Substitutions in a nanobody against RecO

The surface covered by this nanobody lay on RecO, a DNA repair protein from Flavobacterium johnsoniae. It took in strands near the start of the target chain, several helices and the adjoining loops, and it mixed hydrophobic side chains with polar and charged ones. All structures here were generated by models, and the effects on binding were predicted from those interfaces rather than measured.

Target sequence: MQIKTKAIVISSLKFQEKSLIVKCFTLSNGLKSYFVRDAFSSRKASQKIAYFQPLSILEIEAVHKNKGTLENFKEIKTAVPFQTIHTDIFKSTIVMFLSEMLHYSIQEEEKNEPLFVFLETALTWLDHHDDISNFHLILLLEITKYLGFYPDVSEIDLPYFEMKEGIFTLFHTSTALSEHETNLLKKLLDLKFDNSQKVFHVVERQILLRVLIDFYSAHLDGFKKPKSLDILKEIFS

Starting nanobody: QVQLVESGGGLVQAGGSLRLSCAASGSIFFPFKEGWYRQAPGKQRELVAAIYNEIKITYADSVKGRFTLSRDNAKNTVYLQMNSLKPEDTAVYYCNVIGREDYWGQGTQVTVSS

Modelled complex:
């Protein structure tokens, strides 16, 4: 079936000596993997490889076989040309970290158009703004909404967040956050990208990052801690 | 299967120079961090220099101004130019690349005699 859709590059893996396997989250067809033959062996190789940077937003044409095998691109072009993400160390580190988070978090092949639109909007925002120290924290929390495990805020006034159930509770159980950690999470739940400057200092952001990783791990089977997490901490320390 | 191959180690007198090379035998696509660690006998492994996301280079305080980290993208090779070497720089130097996986070289001995 021939399709034309926007796609976000989730991961790229070199296959054999000359080829790539590219995992995309597509707007119209959900999660798809593509084989790119001879990606490294031609004069056009540098142009081709540039498309497949982490979280690039593309417009693609493809003929999908839909037999559970790798697909092929028919046409590729840039849908959203990033201006700053690939040259700013903070933004590029966030994007590499988020690409790994999404690699382990988007597990269903079904389309998720609301998640796609949110990610496109968020990445566009990142590209155009400089006060971004809390961006990845806000983004990771909001993604849980589209994955089906957003915190239940109905009892948000209670002092402890229970990670396993995703609820606020009176009881400091073995799987609940401390009252301090819970208060940090409550602050994060109230933030938007535009009003997040200087809300958290470095130690608080590191606590929240651990809390969010643990929350994803508690709610997603097969979720793995990203390799880039330590790099993100080094860059934002 | 990616292998990191170090070269350029050896014996040198204090004040001398060496250039270490780390070539990847396969492709590591969009590495998060590339650099060099060193381990002297009886000490823990320490970071010497690293390139983050092919953008930012950092150095340990003990080597700033003497060592220069660089990358040749065409050769997929990372270099550590070590100048004004001191006996304290004596160690096994390990190439490290972090991407989707964590890769280490086997190490190359650098010995600085006084």
């Amino acid at each position: 079936m021939q399709i034309k859709t926007k796609a976000i590059v989730i991961s790229s893996l070199k296959f054999q000596e000359k080829s790539l396997i590219v995992k995309c989250f597509t707007l119209s067809n959900g999660l798809k993997s593509y084989f790119v033959r001879d990606a490294f062996s031609s004069r056009k190789a540098s142009q081709k490889i540039a498309y497949f940077q982490p979280l690039s937003i593309l417009e693609i044409e493809a003929v999908h076989k839909n037999k559970g095998t790798l697909e092929n691109f028919k046409e590729i072009k840039t849908a959203v040309p990033f201006q700053t993400i690939h040259t700013d160390i903070f933004k590029s580190t966030i994007v590499m970290f988020l690409s790994e988070m999404l690699h382990y978090s988007i597990q269903e092949e079904e389309k998720n158009e609301p998640l796609f639109v949110f990610l496109e909007t968020a990445l566009t925002w990142l590209d155009h703004h400089d006060d971004i120290s809390n961006f990845h924290l806000i983004l990771l929390l909001e993604i849980t909404k589209y994955l089906g495990f957003y915190p239940d805020v109905s009892e948000i006034d209670l002092p402890y967040f229970e990670m396993k159930e995703g609820i606020f509770t009176l009881f400091h159980t073995s799987t609940a956050l401390s009252e301090h950690e819970t208060n940090l999470l409550k602050k994060l739940l109230d933030l938007k990208f535009d009003n997040s400057q200087k809300v958290f200092h470095v130690v608080e952001r590191q606590i929240l990052l651990r809390v969010l990783i643990d929350f994803y791990s508690a709610h997603l089977d097969g979720f793995k801690k990203p390799k880039s997490l330590d790099i993100l901490k080094e860059i934002f320390s | 299967q990616v292998q990191l191959v170090e070269s350029g180690g050896g014996l040198v007198q204090a004040g001398g120079s060496l250039r270490l090379s780390c070539a990847a035998s396969g492709s590591i696509f969009f590495p998060f961090k590339e650099g060099w660690y060193r381990q002297a006998p009886g000490k823990q492994r320490e970071l010497v220099a690293a390139i983050y996301n092919e953008i930012k280079i950092t150095y340990a305080d003990s080597v700033k101004g003497r060592f220069t980290l660089s990358r040749d993208n065409a050769k997929n090779t990372v270099y550590l130019q070590m100048n004004s070497l001191k006996p304290e720089d004596t160690a096994v130097y390990y190439c490290n690349v972090i991407g989707r996986e964590d890769y280490w070289g086997q190490g190359t001995q650098v010995t600085v005699s006084s």

Residues are numbered sequentially along each chain, without an antibody numbering scheme. Each step made one substitution in the parent sequence, meaning the best design up to that point, and was judged against it.

The first step, I55→N in the binder's CDR2 loop, gave a variant predicted to bind far less strongly. Isoleucine had rested against target T87 and I89, whereas with asparagine the binder could not be placed with confidence. Asparagine is similar in size but polar, so a lost hydrophobic contact was a plausible cause, though there was no reliable structure to confirm it. The parent sequence kept I55.

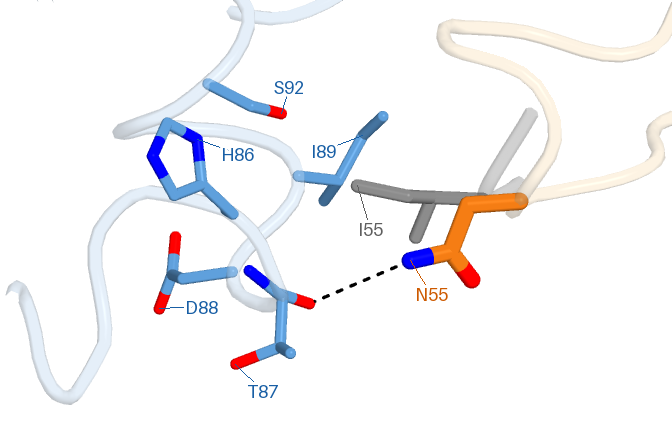
The I55→N site, with the old side chain in gray, the new one in orange, and target residues including T87 and I89 in blue. Throughout, dashed lines are the polar contacts of just the one model drawn; only those that persist from model to model count as bonds in the text.

Bearing F29→Y in CDR1, the binder was expected to bind the target less strongly. Phenylalanine had sat among target S12, L20, F40, I49 and F52. Tyrosine kept those neighbours and added a hydrogen bond to the backbone of I49. A hydroxyl must shed water to enter such hydrophobic surroundings, and the new bond may not have repaid that cost or made up for the extra bulk. The substitution was dropped.

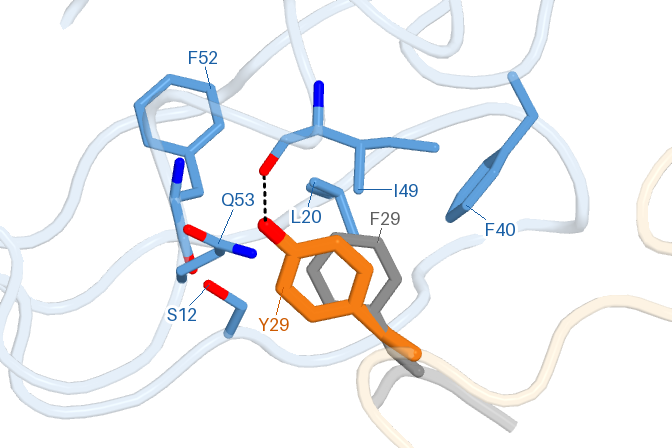
F29→Y among target S12, L20, F40, I49, F52 and Q53.

With G99→A in CDR3, the modelled grip on the target neither tightened nor loosened appreciably. Glycine had only grazed target K227, and alanine did the same. The added methyl group apparently found nothing useful to do, and the parent sequence stayed as it was.

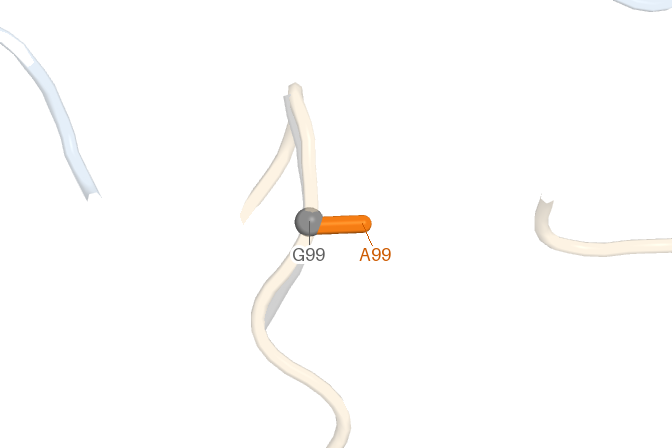
G99→A, with no target residue near enough to be drawn.

The P31→L variant, altered in CDR1, was predicted to bind less strongly. Proline had made only glancing contact with target M96, and leucine found no consistent partner, although binder F30 gained contact with target S12. These contacts did not explain the loss. Because proline restricts the backbone, it may have helped to shape the loop, and it stayed in place.

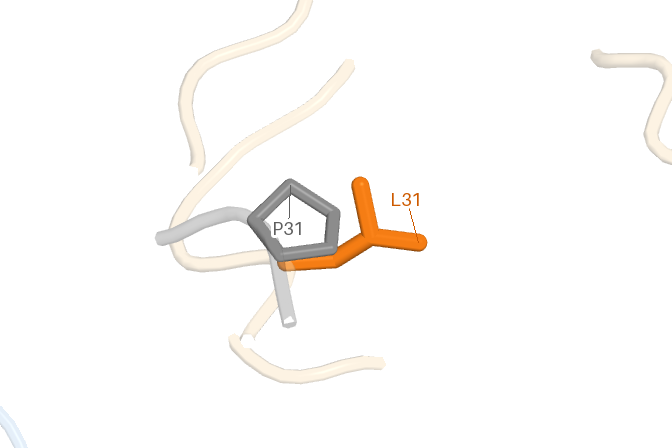
P31→L, with no target residue close enough to appear.

Carrying Y52→L in CDR2, the binder was computed to bind far less strongly. Tyrosine had lain against target I231, E234 and I235 and formed a hydrogen bond to E234. Leucine still met E234 and I235 but lost both the hydrogen bond and I231. This helix seemed to suit a side chain offering a broad ring to its isoleucines and a polar tip to its glutamate, although the step could not separate those roles. Y52 was retained.

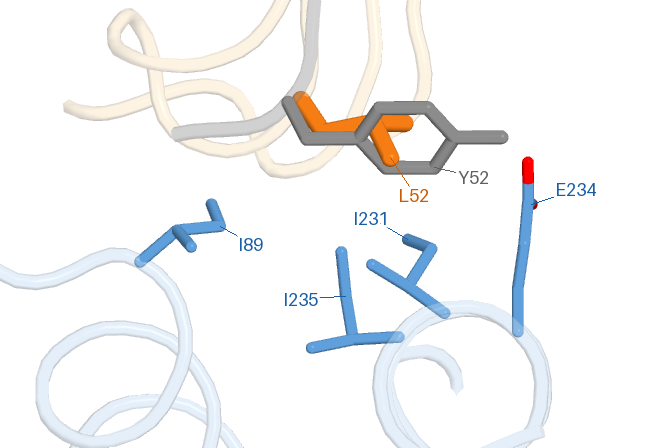
Y52→L beside target I89, I231, E234 and I235.

The predicted grip of the F32→V variant loosened. In CDR1, phenylalanine had contacted target M96, E100 and S228. Valine kept M96 but exchanged the others for I231, while binder N53 shifted its packing from target M96 to S92. A short, branched side chain probably could not span the space that the ring had filled, so F32 remained.

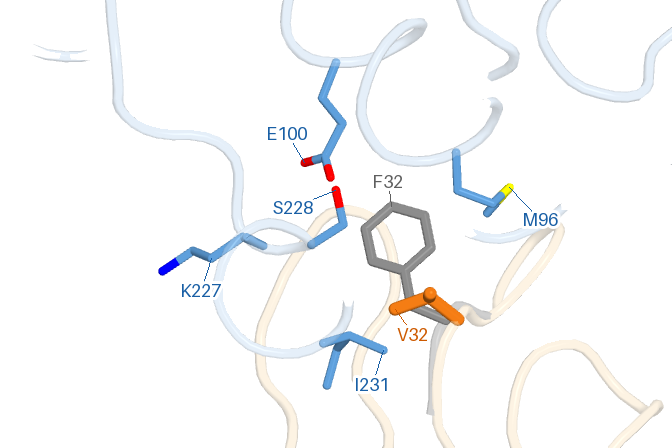
F32→V with target M96, E100, K227, S228 and I231.

The K33→R variant was predicted to bind about as strongly as the parent sequence. At this CDR1 position, both lysine and arginine leaned on target I231 and formed a salt bridge with target E234. Either long, positively charged side chain appeared to serve, and with no clear gain the lysine stayed.

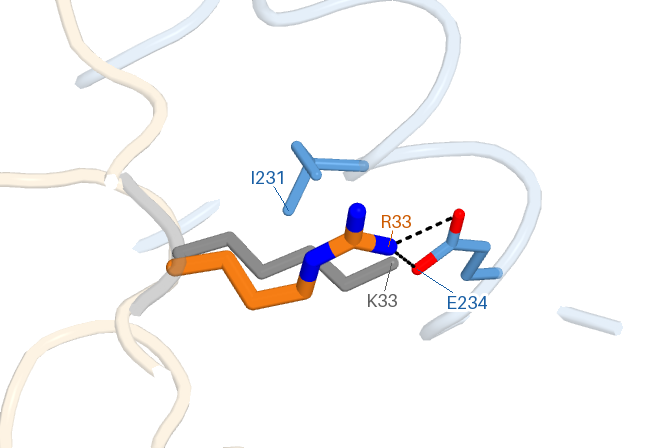
K33→R next to target I231 and E234.

Bearing G99→Y, the binder was expected to bind the target more strongly. Where glycine had merely brushed target K227, tyrosine reached a target strand, packing against L13 and hydrogen bonding to the backbone of S12. CDR1 adjusted too: binder S27 and F29 both gained contact with target L13, and S27 replaced its packing on target K14 with a hydrogen bond between their backbones. Since alanine had made little difference, the benefit plausibly required a side chain long enough to reach the strand. This variant became the parent sequence.

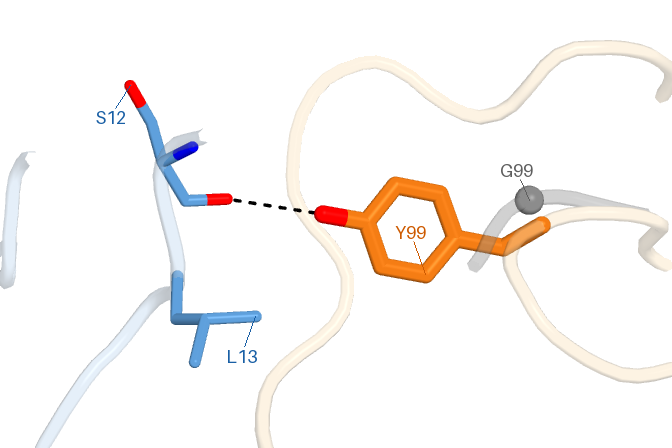
G99→Y alongside target S12 and L13.

With F29→V added to that sequence, the modelled grip tightened. Valine kept target L13, L20 and F40, gained K14, and gave up S12, I49 and F52. The neighbouring binder residue F30 now lay against the residues that position 29 had left, while binder Y99 lost its hydrogen bond to target S12. A smaller hydrophobic residue may have let the adjacent ring settle into the patch, a reading consistent with the earlier setback from the bulkier, more polar tyrosine. The parent sequence now carried G99→Y + F29→V.

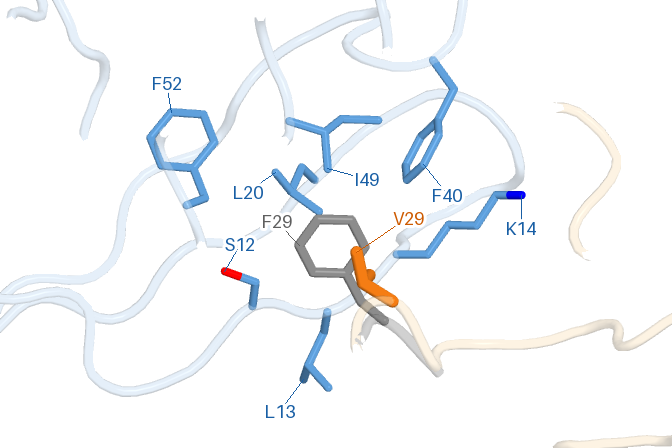
F29→V amid target S12, L13, K14, L20, F40, I49 and F52.

The K33→I variant was predicted to bind less strongly. Isoleucine preserved the contact with target I231 but could not form the salt bridge with E234. Nearby, binder F32 gained contact with target I231 and binder I98 lost it. Taken with the tolerance for arginine, this suggested that positive charge mattered at position 33, and lysine was kept.

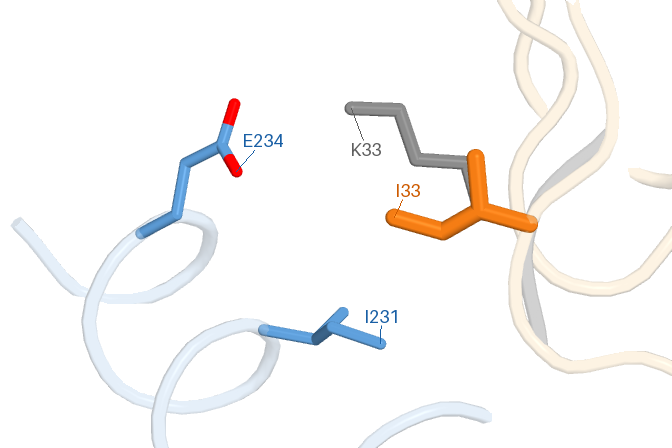
K33→I next to target I231 and E234.

Carrying R100→F in CDR3, the binder bound with essentially unchanged predicted strength. Arginine had both packed against target H103 and hydrogen bonded to it. Phenylalanine lost that bond but touched target S11 and E100 as well as H103, and binder Y99 regained its hydrogen bond to the backbone of target S12. The gains and the loss may have cancelled, and the substitution was not carried forward.

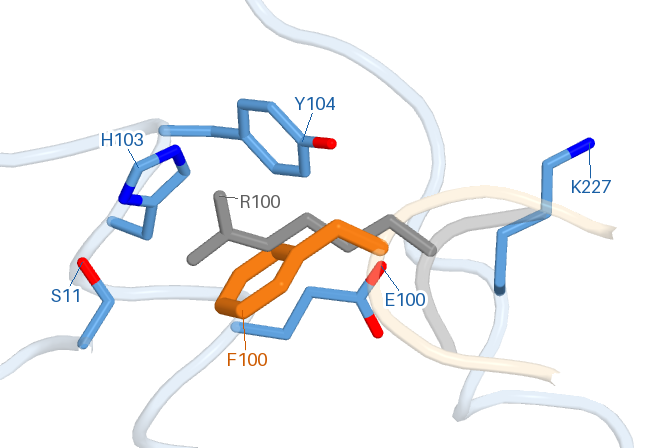
R100→F with target S11, E100, H103, Y104 and K227.

The computed grip of the E101→D variant was about that of the parent sequence. Both acidic side chains only skimmed target K227, so shortening this CDR3 residue apparently put little at stake. Binder R100 picked up a contact with target E100 without evident benefit, and the binder kept E101.

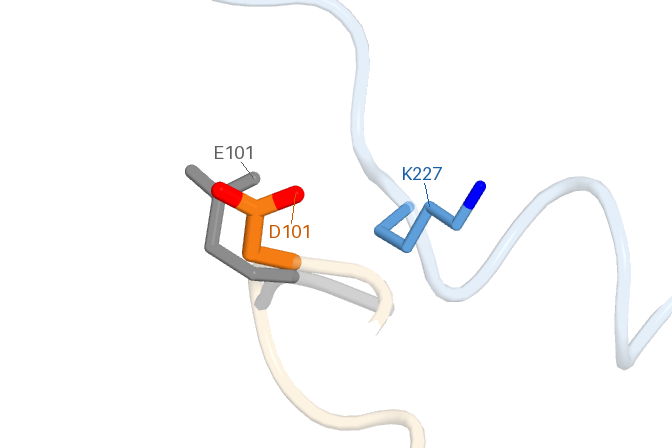
E101→D near target K227.

The K56→Y variant, altered in CDR2, was predicted to bind less strongly. Lysine had rested on target I89 and so did tyrosine, leaving the result unexplained by the contacts. An aromatic ring beside a hydrophobic residue was no guarantee of improvement, and K56 stayed.

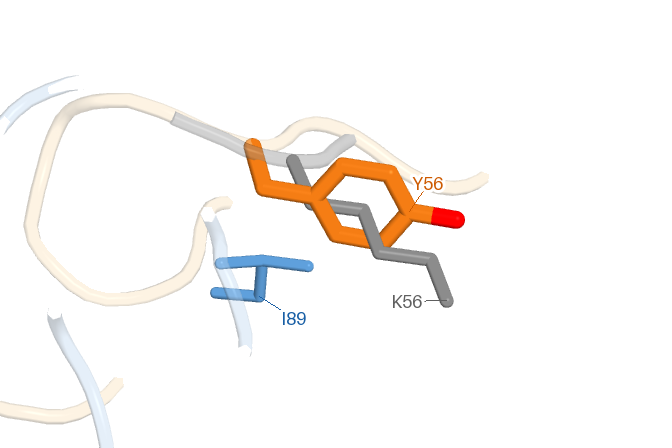
K56→Y beside target I89.

Bearing F30→W in CDR1, the binder was expected to bind with much the same strength. Tryptophan kept the phenylalanine's contacts with target I49, F52, Q53 and P54 but lost S12, while binder R100 gained contact with target E100. The patch seemed to accommodate a larger ring without rewarding it, so the parent sequence was unchanged.

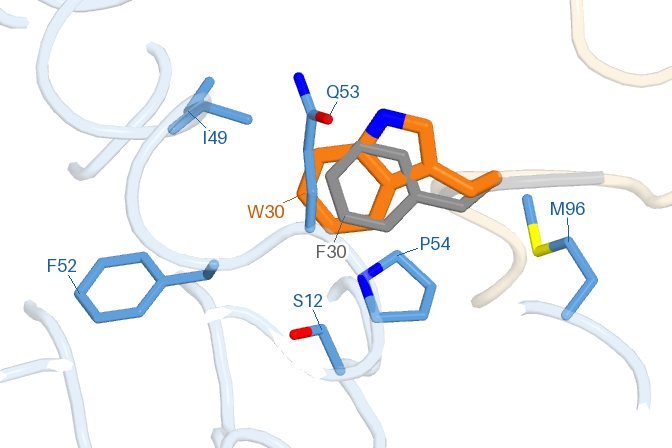
F30→W among target S12, I49, F52, Q53, P54 and M96.

With R100→N, the modelled grip loosened. Asparagine lost the arginine's packing and hydrogen bond with target H103 and only grazed target K227. Elsewhere, binder V29 traded target K14 and F40 for S12, binder I98 lost target K227, and binder E101 formed a salt bridge with that lysine. Because uncharged phenylalanine had been tolerated, the trouble was more likely insufficient reach toward H103 than loss of charge, though the other shifts may have contributed. R100 was retained.

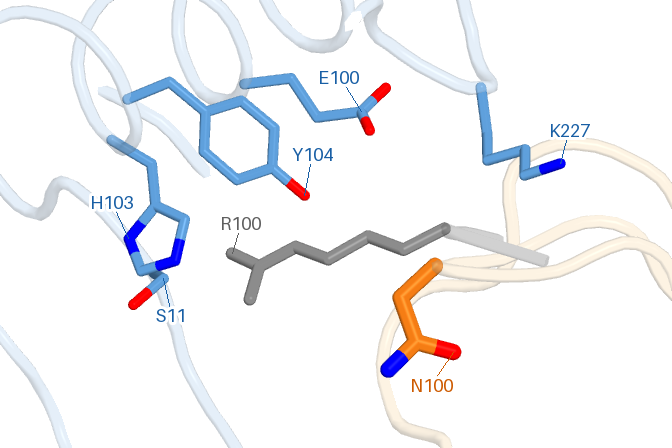
R100→N with target S11, E100, H103, Y104 and K227.

The best design overall carried G99→Y + F29→V. It was predicted to bind far more strongly than the starting nanobody, and its interface was modelled with confidence.

Final nanobody: QVQLVESGGGLVQAGGSLRLSCAASGSIVFPFKEGWYRQAPGKQRELVAAIYNEIKITYADSVKGRFTLSRDNAKNTVYLQMNSLKPEDTAVYYCNVIYREDYWGQGTQVTVSS

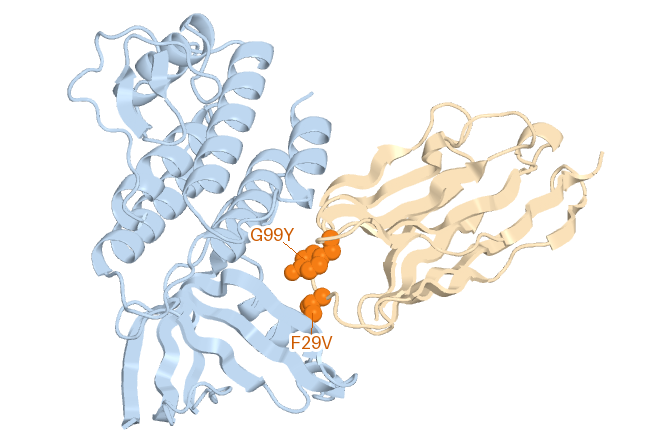
The whole final complex, with the target in pale blue, the binder in pale orange, and the side chains from G99→Y + F29→V as orange spheres.

Against the target's strands and the hydrophobic patch beside them, the predictions favored a compact nonpolar residue at binder position 29 next to an aromatic one, phenylalanine or tryptophan, at 30. They also favored tyrosine at 99. Valine at 29 was tried only with that tyrosine present, and Y99 was not among the final design's steady contacts, so its contribution may have been partly indirect.

Along the target's helices and loops, the predictions favored a binder with a large ring at 32 against target M96, a positive charge at 33 and tyrosine at 52 facing target E234, isoleucine at 55 against target T87 and I89, and a side chain at 100 large enough to reach target H103. They also favored leaving binder P31 and K56 alone, for reasons the contacts did not reveal. The substitutions most to avoid were asparagine at 55 and leucine at 52, followed by tyrosine at 29 or 56, leucine at 31, valine at 32, isoleucine at 33 and asparagine at 100.